# Substitutions in an antibody Fv against a YabP/YqfC family sporulation protein

The target was a YabP/YqfC family sporulation protein from unclassified Oscillospiraceae, or possibly one domain of it: MKHKISDSLRLPSDLTRGDMLVSVTGRHEIFVENYKGIIEYTDCRIMLSGKSGSVLLLGKGLSVVYYTGDEMKVEGTLDNICFLE

The starting Fv comprised a heavy and a light variable domain: VH: QVQLVQSGAEVKKPGSSVKVSCKASGGTFSNYGASWVRQAPGQGLEWMGGILLILGVPNYAQKFQGRVTITADESTSTAYMELSSLRSEDTAVYYCARGLDLLHPHVFDVWGKGTTVTVSS VL: QSVLTQPPSVSAAPGQKVTISCSGSSSNDGDDGVSWYQQLPGTAPKLLIYDDDERPSGIPDRFSGSKSGTSATLGITGLQTGDEADYYCGTQGDNPNNIQVFGGGTKLTVL

Co-folded model of the target and the binder:
Amino acid sequence: MKHKISDSLRLPSDLTRGDMLVSVTGRHEIFVENYKGIIEYTDCRIMLSGKSGSVLLLGKGLSVVYYTGDEMKVEGTLDNICFLE
Amino acid sequence: QVQLVQSGAEVKKPGSSVKVSCKASGGTFSNYGASWVRQAPGQGLEWMGGILLILGVPNYAQKFQGRVTITADESTSTAYMELSSLRSEDTAVYYCARGLDLLHPHVFDVWGKGTTVTVSS
Amino acid sequence: QSVLTQPPSVSAAPGQKVTISCSGSSSNDGDDGVSWYQQLPGTAPKLLIYDDDERPSGIPDRFSGSKSGTSATLGITGLQTGDEADYYCGTQGDNPNNIQVFGGGTKLTVL
């Protein structure tokens, strides 16, 4: 009998806090989850607001490839990620 | 307080296009989202698309993909929606709306009064 | 595509309490806050509730919101004839093509 995925913990990692999640592949693909708004957007600085804090992406040639209301994919060369209150 | 001022009513023939403007007065679209929502007579609200002005890239509802163009001019705090290949089913009131705050760009606190577009032969 | 289901109509007498439901079709997600809009006849929609239960400034506390599971509820107490309107729920979608999703609307009649 195959193991059902329904037994796994299905709790969201951000249950009530709404923490932003940042996933980076190499230095060129950045995927942000649970963002709420955009504070700053240039080809070297992208600052996103979330429910519990902000995230600043620093790099070169940064651009948004696509976005939804709470997810964003950024491409370019990432130099730093700063998590801010 | 910010107000959204929309362009006036339009009467159009099938197959033509319409471009509706929405200017933020006493405020800005800036870091907020601007969205277009339409309402046909006797029908509900239908999101057509929107733009986060800081990004300059619009998103469109699937139903309108290929017929709608949403643009903005940050220097004049004005958003635009153009709908092409009009048909009688496009007769509706077209609203622009702006997000509540930086954490709620898609919660529409400020609405224009609407622009009536009538498509008739 | 996500669907928000509302009853097409509700009615109640002045002074009574009424509730309007809004159900999601696919997601048990409390992180996508539900908003409620009032549309009086001939007017633009007006925001009543956001983030499930928050009232913007100027909305009286007889309007309330709540959410349980995939269902959100707008409550109106002390019903007035001026509350006769269409009410829409809305939520954030998860796709570039549905960033905003509205329910079909509920017509409130005050008898």

Numbering is sequential along each chain; binder residues are marked heavy or light, and unmarked residues are the target's. Every structure was predicted, and every outcome was inferred from those structures without measurement.

The site comprised strand residues around I38 and Y67, with the adjoining T68–D70 loop. In the starting model, CDR-H2 gathered around Y67 and reached I38, Y41 and V64. CDR-H3 lay beside K36, G37 and S49, while CDR-L3 covered Y67, T68 and G69. Each round was built on, and compared with, the best design so far, called the reference.

## Round 1: heavy G50->Q, L52->I and L55->F

In CDR-H2, heavy G50 had no lasting contact, heavy L52 rested against Y67, and heavy L55 lay among I38, Y41, V64 and Y67. Together the substitutions improved predicted affinity and became the reference.

The pose shifted. Heavy Q50 and the backbone of heavy I52 hydrogen-bonded to Y67, heavy F55 additionally reached M72, and heavy L102 formed a backbone hydrogen bond with I38, although heavy I54 left I38 and E40. Fuller hydrophobic coverage and new polar contacts plausibly helped, but no substitution could be credited alone.

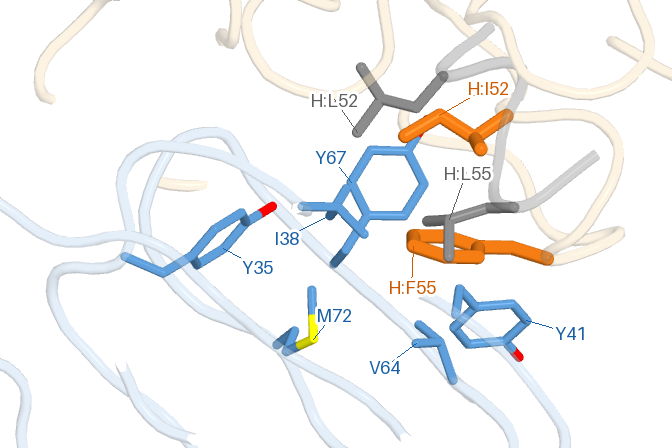
Heavy L55->F and L52->I near I38, Y41, V64, Y67 and M72, with old side chains gray, new ones orange and target residues blue. These views use one predicted model apiece and draw its polar contacts as dashes; the text counts only contacts that most of the models share.

## Round 2: heavy I52->L and H106->G

Heavy I52 lay against Y67 and hydrogen-bonded to it, while heavy H106 in CDR-H3 had no regular partner. For this binder, the pair was predicted to be binding-neutral, and the reference stayed. Leucine kept the packing without the backbone bond, and glycine made no lasting contact. The histidine side chain appeared dispensable.

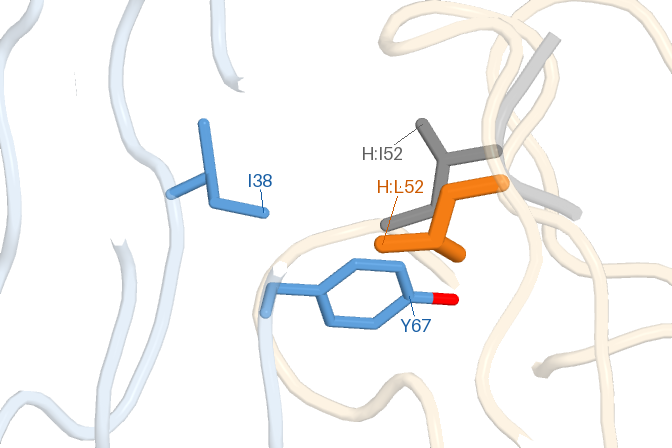
Heavy I52->L beside I38 and Y67.

## Round 3: heavy L102->Y

Heavy L102 in CDR-H3 held I38 through packing and a bond between backbones. With tyrosine there, computed affinity decreased, and the change was dropped. Tyrosine kept both contacts and added I39, but heavy L103 lost G37 and I39, and heavy Q50 lost its hydrogen bond to Y67. The ring may have gained its contact by displacing its neighbour.

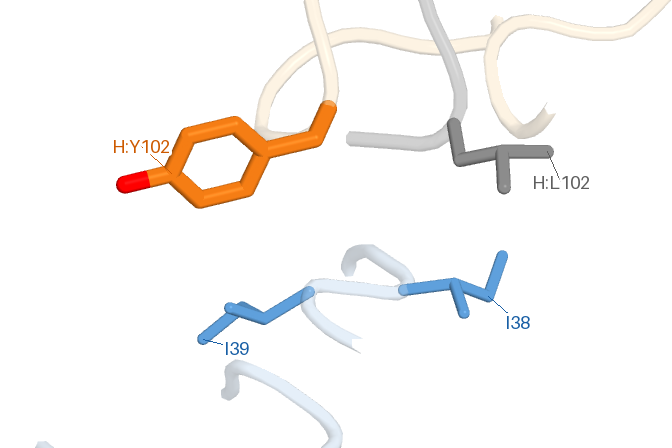
Heavy L102->Y beside I38 and I39.

## Round 4: heavy L103->M and light D31->E

Heavy L103 covered G37 and I39, and light D31 in CDR-L1 formed a salt bridge with K51. The substitutions left predicted affinity about as it was and were not adopted. Methionine added I38 and S49, while glutamate bridged to both K36 and K51. Longer side chains of similar chemistry reached further without net benefit, perhaps because flexible chains cost more to immobilize.

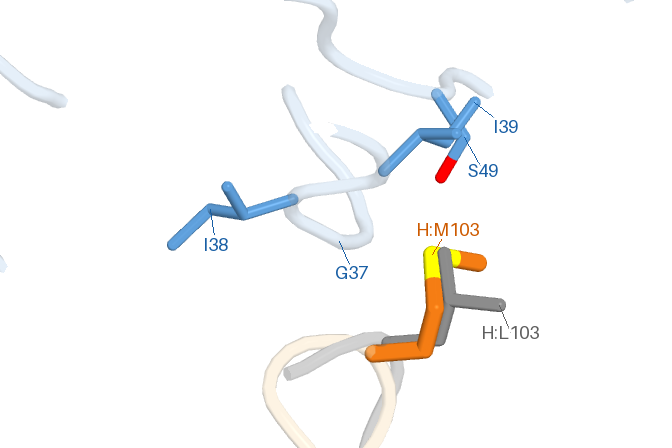
Heavy L103->M with G37, I38, I39 and S49.

## Round 5: heavy I52->L and L103->Y

Heavy I52 engaged Y67, and heavy L103 lay over G37 and I39. The combination hindered modelled binding and was set aside. Heavy L52 preserved the contacts with Y67, whereas heavy Y103 kept I39 but lost G37, making the tyrosine the likelier cause.

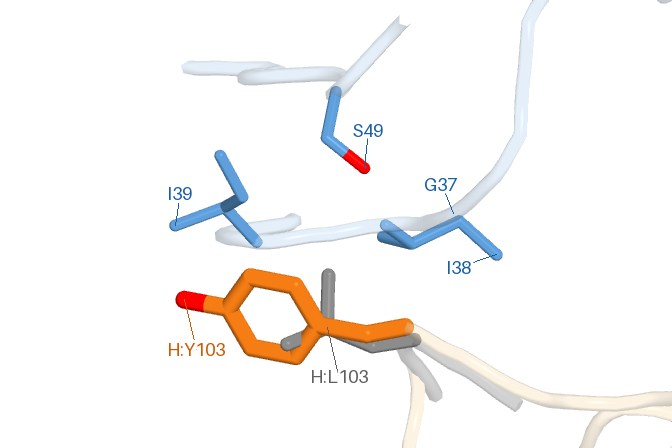
Heavy L103->Y with G37, I38, I39 and S49.

## Round 6: heavy L103->Y

Heavy L103, on G37 and I39, was now replaced alone. Predicted affinity decreased as a result, so leucine remained. Tyrosine exchanged G37 for S49, and heavy Q50 and heavy N59 lost hydrogen bonds to Y67, though heavy V57 gained one. Tyrosine was thus sufficient for a loss; its rigid ring probably fitted this strand less well than leucine or methionine.

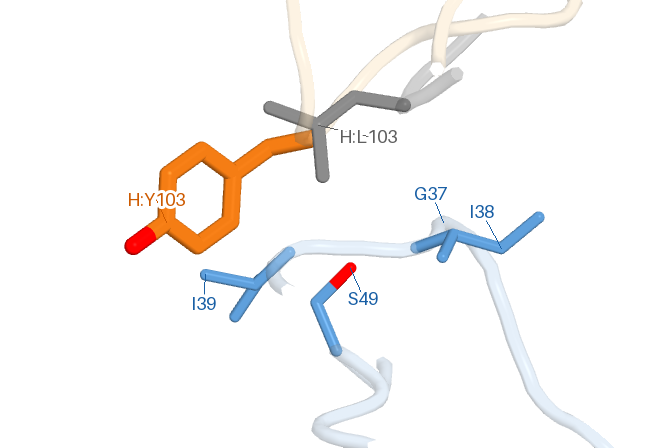
The single substitution heavy L103->Y near G37, I39 and S49.

## Round 7: heavy P105->I

Heavy P105 in CDR-H3 had no persistent contact in the reference. Isoleucine improved predicted affinity and was carried forward. It only brushed Y35, I38, Y67, T68 and G69, so direct contacts explained little. It may have filled a gap between the target segments, or removing proline may have relaxed the loop.

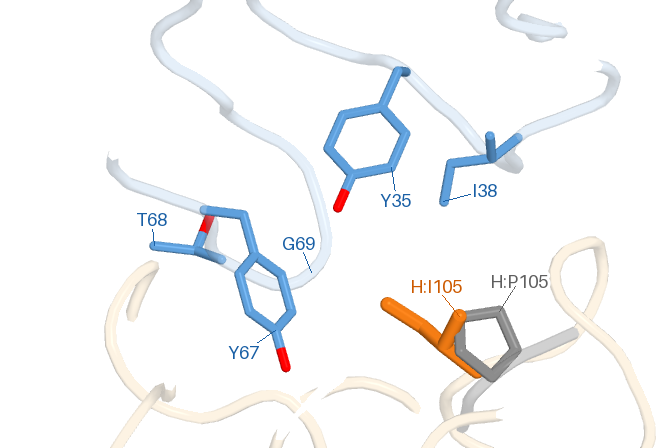
Heavy P105->I among Y35, I38, Y67, T68 and G69.

## Round 8: heavy I51->R and L103->P

Heavy I51 in CDR-H2 grazed Y67, while heavy L103 rested on G37 and I39. The pair was predicted to hinder binding severely and was rejected.

In a shifted pose, arginine found no stable partner and proline merely skimmed K36. Heavy L102 lost its backbone bond to I38, heavy F55 lost M72, and heavy V57 lost Y67. Proline may have distorted CDR-H3, or arginine may have disturbed the packing beneath CDR-H2; their effects were not separated.

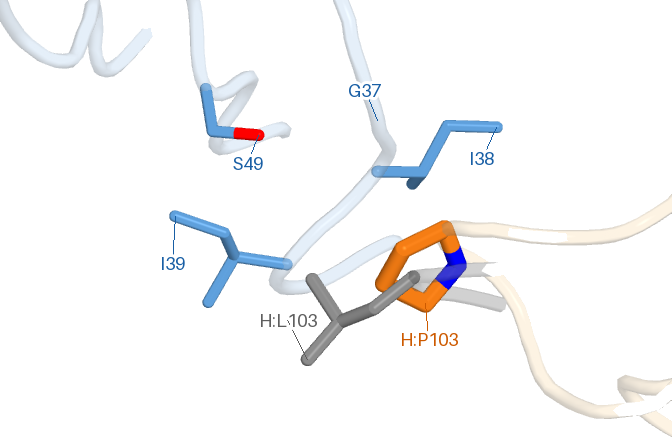
Heavy L103->P with G37, I38, I39 and S49.

## Round 9: light N28->Y and N98->D

Neither light N28 in CDR-L1 nor light N98 in CDR-L3 touched the target consistently. With both replaced, computed affinity increased, giving a new reference. The new residues also lacked lasting contacts, but light P96 gained a backbone hydrogen bond with G69. An indirect adjustment of CDR-L3 was plausible, though either substitution could have been responsible.

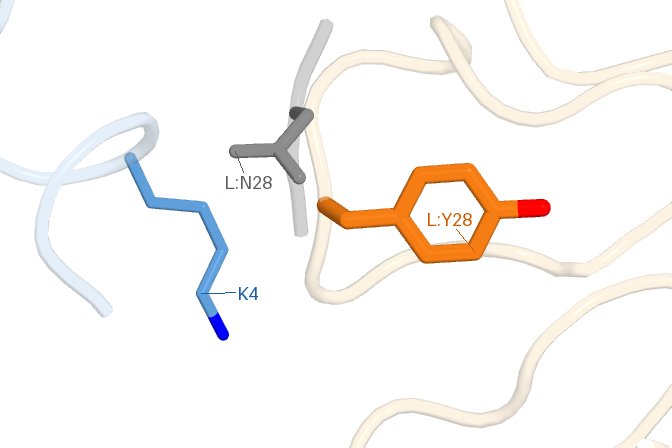
Light N28->Y with target K4, the old binder superimposed on the new pose.

## Round 10: heavy I52->L and I105->P

Heavy I52 and heavy I105 both leaned on Y67 in this reference. Restoring the starting residues weakened predicted affinity, and both isoleucines stayed. Leucine still met Y67, but proline did not, and heavy V57 lost V65. Given rounds 2 and 7, the loss more probably came from heavy position 105.

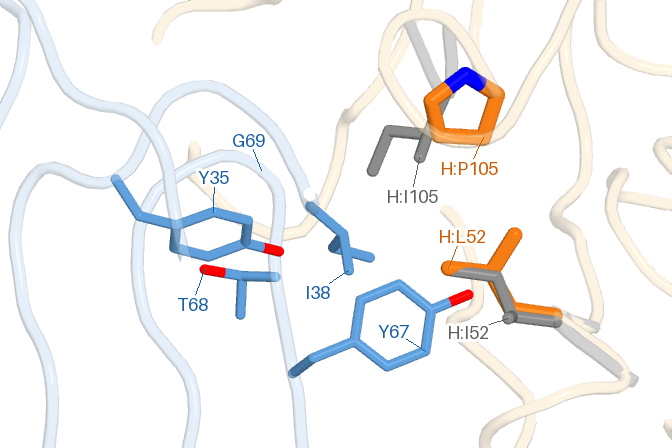
Heavy I105->P and I52->L around I38, Y67 and T68.

## Round 11: light D29->S and I99->L

Light D29 had no regular target partner, whereas light I99 in CDR-L3 sat against Y67 and T68. For this binder, the pair hindered modelled binding and was not kept. Serine remained unengaged, leucine moved to G69, the pose changed, and heavy N59 lost its bond to the Y67 backbone. Isoleucine's branching may have suited this spot, although a cost from removing the aspartate could not be excluded.

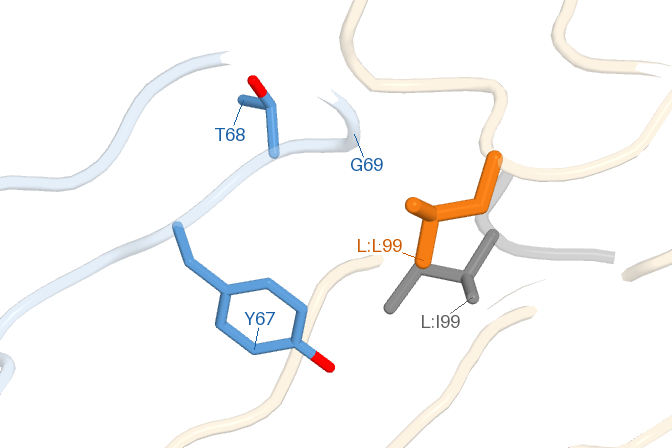
Light I99->L beside Y67, T68 and G69.

## Round 12: light D32->N

Light D32 in CDR-L1 formed a salt bridge with K36. After the substitution, predicted affinity held, and the reference was unchanged. Asparagine hydrogen-bonded to the same lysine, while heavy L102 lost its packing against I38. A neutral polar partner for K36 seemed adequate here.

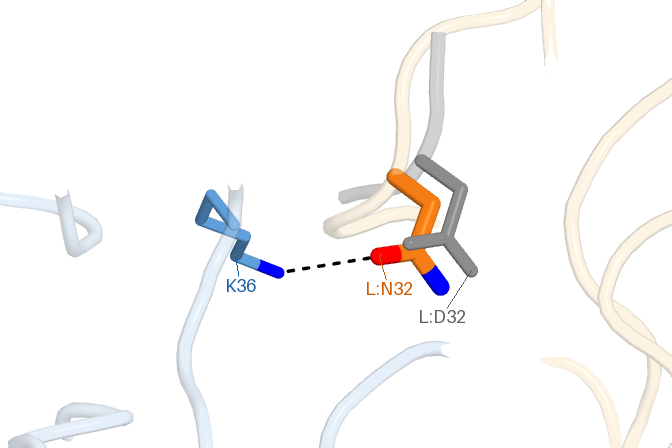
Light D32->N beside K36.

## Round 13: heavy I54->M and V57->I

In CDR-H2, heavy I54 touched Y41, and heavy V57 touched V65 and Y67. The substitutions weakened computed affinity and were discarded. Both new residues kept the same partners, so the contacts did not explain the loss.

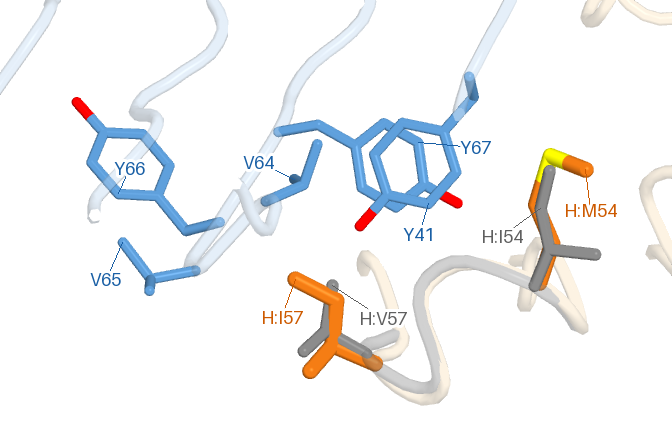
Heavy V57->I and I54->M near Y41, V65 and Y67.

## Round 14: heavy I52->S, heavy L102->G and light Y28->K

Heavy I52 met Y67, heavy L102 held I38 by packing and a backbone bond, and light Y28 had no lasting contact. The combination greatly hindered predicted binding, and the reference stood.

Serine still touched Y67, but glycine lost the backbone bond and scarcely reached I38. A new salt bridge from light K28 to D70 did not compensate. Reduced hydrophobic surface and a looser CDR-H3 were likely contributors.

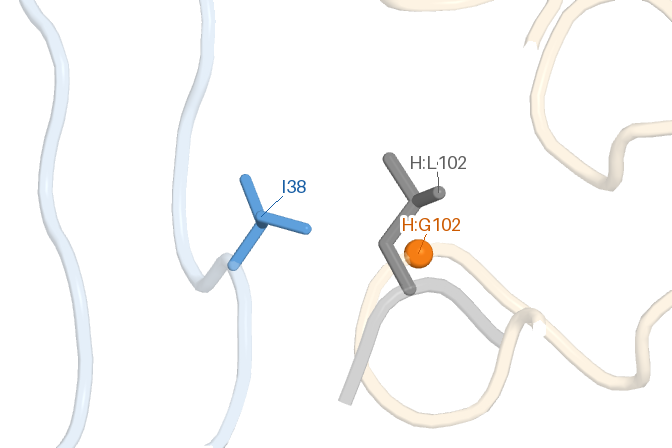
Heavy L102->G beside I38.

## Round 15: light N95->D

Light N95 in CDR-L3 made no persistent contact. With aspartate in its place, modelled affinity held, and the change was not adopted. The added charge found no partner either, consistent with a position outside the interface.

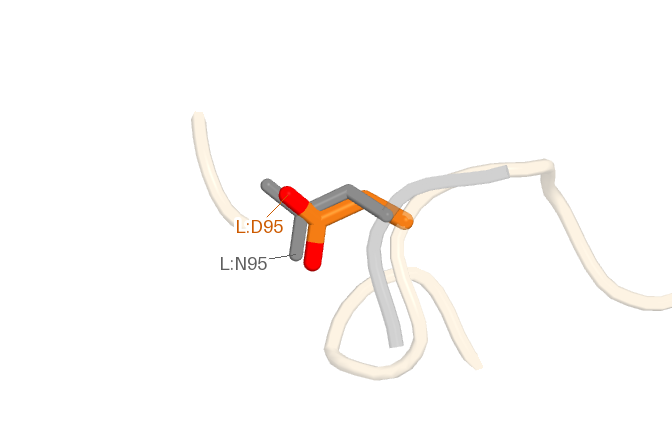
Light N95->D, with no target residue near enough to draw.

## Round 16: heavy F55->I, light Y28->V and light D31->Y

Heavy F55 lay among I38, Y41, V64, Y67 and M72, light Y28 was unengaged, and light D31 paired with K51. The substitutions sharply weakened predicted affinity and were rejected.

Isoleucine retained only Y41 and V64, and heavy V57 lost V65 and Y67. Light V28 stayed unengaged, while light Y31 gave up the salt bridge for contacts with D14, R17 and G18. Both the underfilled hydrophobic patch and the missing charge pair could have mattered.

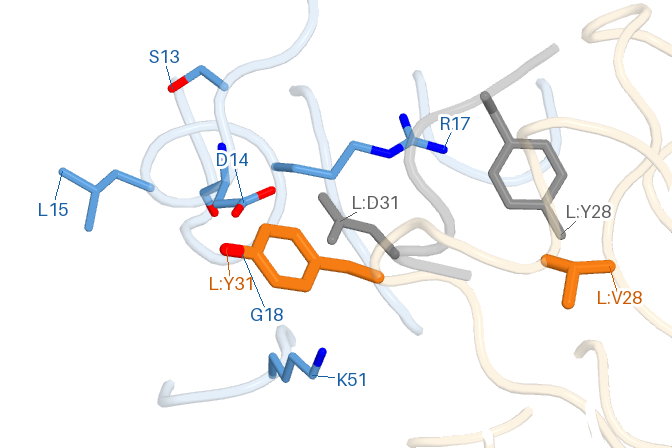
Light D31->Y and Y28->V with D14, R17, G18 and K51, the old binder superimposed on the new pose.

## Round 17: heavy L53->P and G99->S

Neither heavy L53 in CDR-H2 nor heavy G99 in CDR-H3 had a stable target contact. For this binder, the pair was predicted to help binding, and it became the reference. Neither new residue engaged the target, so contacts offered no explanation. Introducing proline and replacing glycine both restrict a backbone, which may have steadied the loops in their bound shapes.

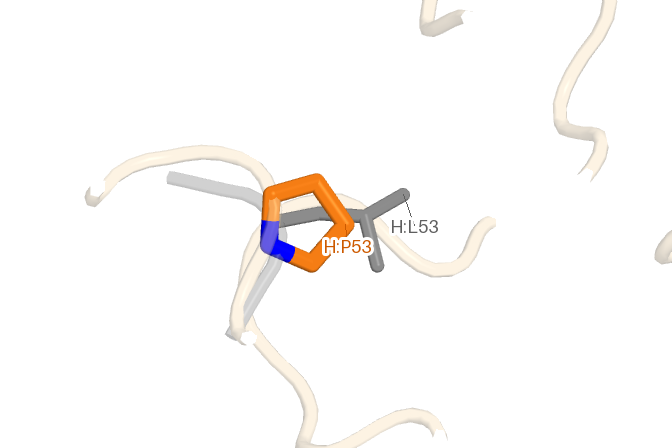
Heavy L53->P, with no target residue near enough to draw.

## Round 18: heavy L103->S, light P96->T and light I99->F

Heavy L103 covered G37, I38 and I39. Light P96 touched T68 and E71 and shared a backbone bond with G69, while light I99 met Y67 and T68. As a result of the substitutions, computed affinity decreased steeply, and they were not retained.

Serine only grazed the stretch from K36 to I39, threonine lost the proline's contacts, and phenylalanine traded Y67 for G69. Loosening CDR-H3 and CDR-L3 together probably accounted for the size of the loss.

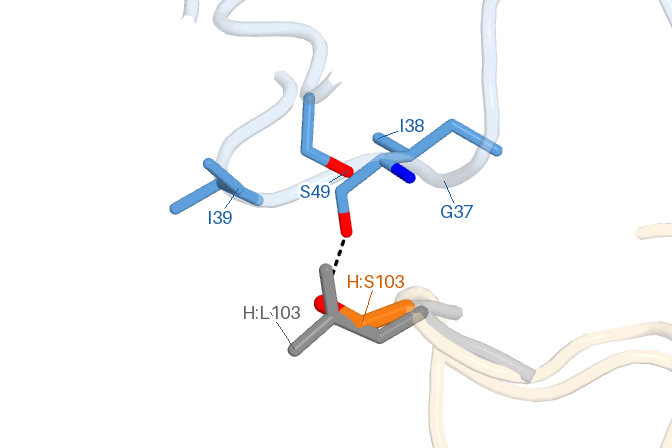
Heavy L103->S with G37, I38, I39 and S49.

## The final design

The best design was the reference from round 17: VH: QVQLVQSGAEVKKPGSSVKVSCKASGGTFSNYGASWVRQAPGQGLEWMGQIIPIFGVPNYAQKFQGRVTITADESTSTAYMELSSLRSEDTAVYYCARSLDLLHIHVFDVWGKGTTVTVSS VL: QSVLTQPPSVSAAPGQKVTISCSGSSSYDGDDGVSWYQQLPGTAPKLLIYDDDERPSGIPDRFSGSKSGTSATLGITGLQTGDEADYYCGTQGDNPNDIQVFGGGTKLTVL

It carried heavy G50->Q, L52->I, L53->P, L55->F, G99->S and P105->I, with light N28->Y and N98->D. Its predicted binding was far better than that of the starting Fv, and its interface was modelled with confidence.

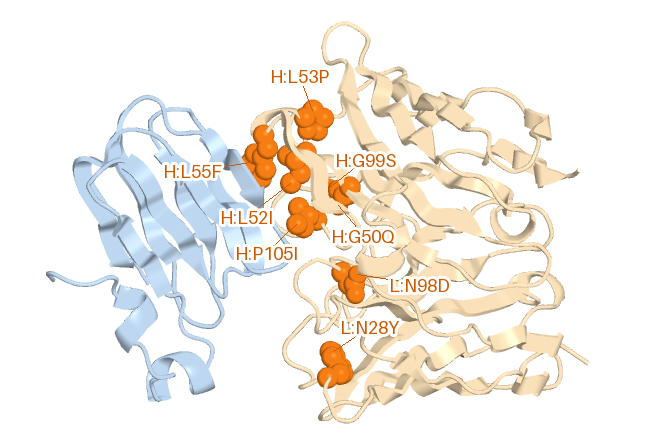
The final complex, with the target pale blue, the binder pale orange and side chains that differ from the start as orange spheres.

## What this target wants from a binder

The predictions favored enclosing Y67 with aliphatic side chains at heavy 52, 57 and 105 and light 99, supported by hydrogen bonds from heavy Q50 and heavy N59. Isoleucine at heavy 105 was the only gain traced to a single substitution. Nearby, the favored designs placed phenylalanine at heavy 55 across I38, Y41, V64, Y67 and M72, with heavy I54 on Y41.

Along G37–I39, the models favored leucine at heavy 102 and 103 and an intact backbone bond to I38, with methionine apparently tolerated at heavy 103. On the light chain, they favored proline at 96 against the T68–G69 loop, an acidic residue at 31 for K51, and aspartate or asparagine at 32 for K36. Paired substitutions outside the contact surface also improved predicted binding, possibly through loop shape.

The predictions disfavored tyrosine at heavy 102 or 103. They also disfavored combinations that shrank heavy 55, 102 or 103, replaced light I99, or altered heavy I54 and heavy V57 together. New contacts generally failed to repay the loss of established ones around I38 and Y67.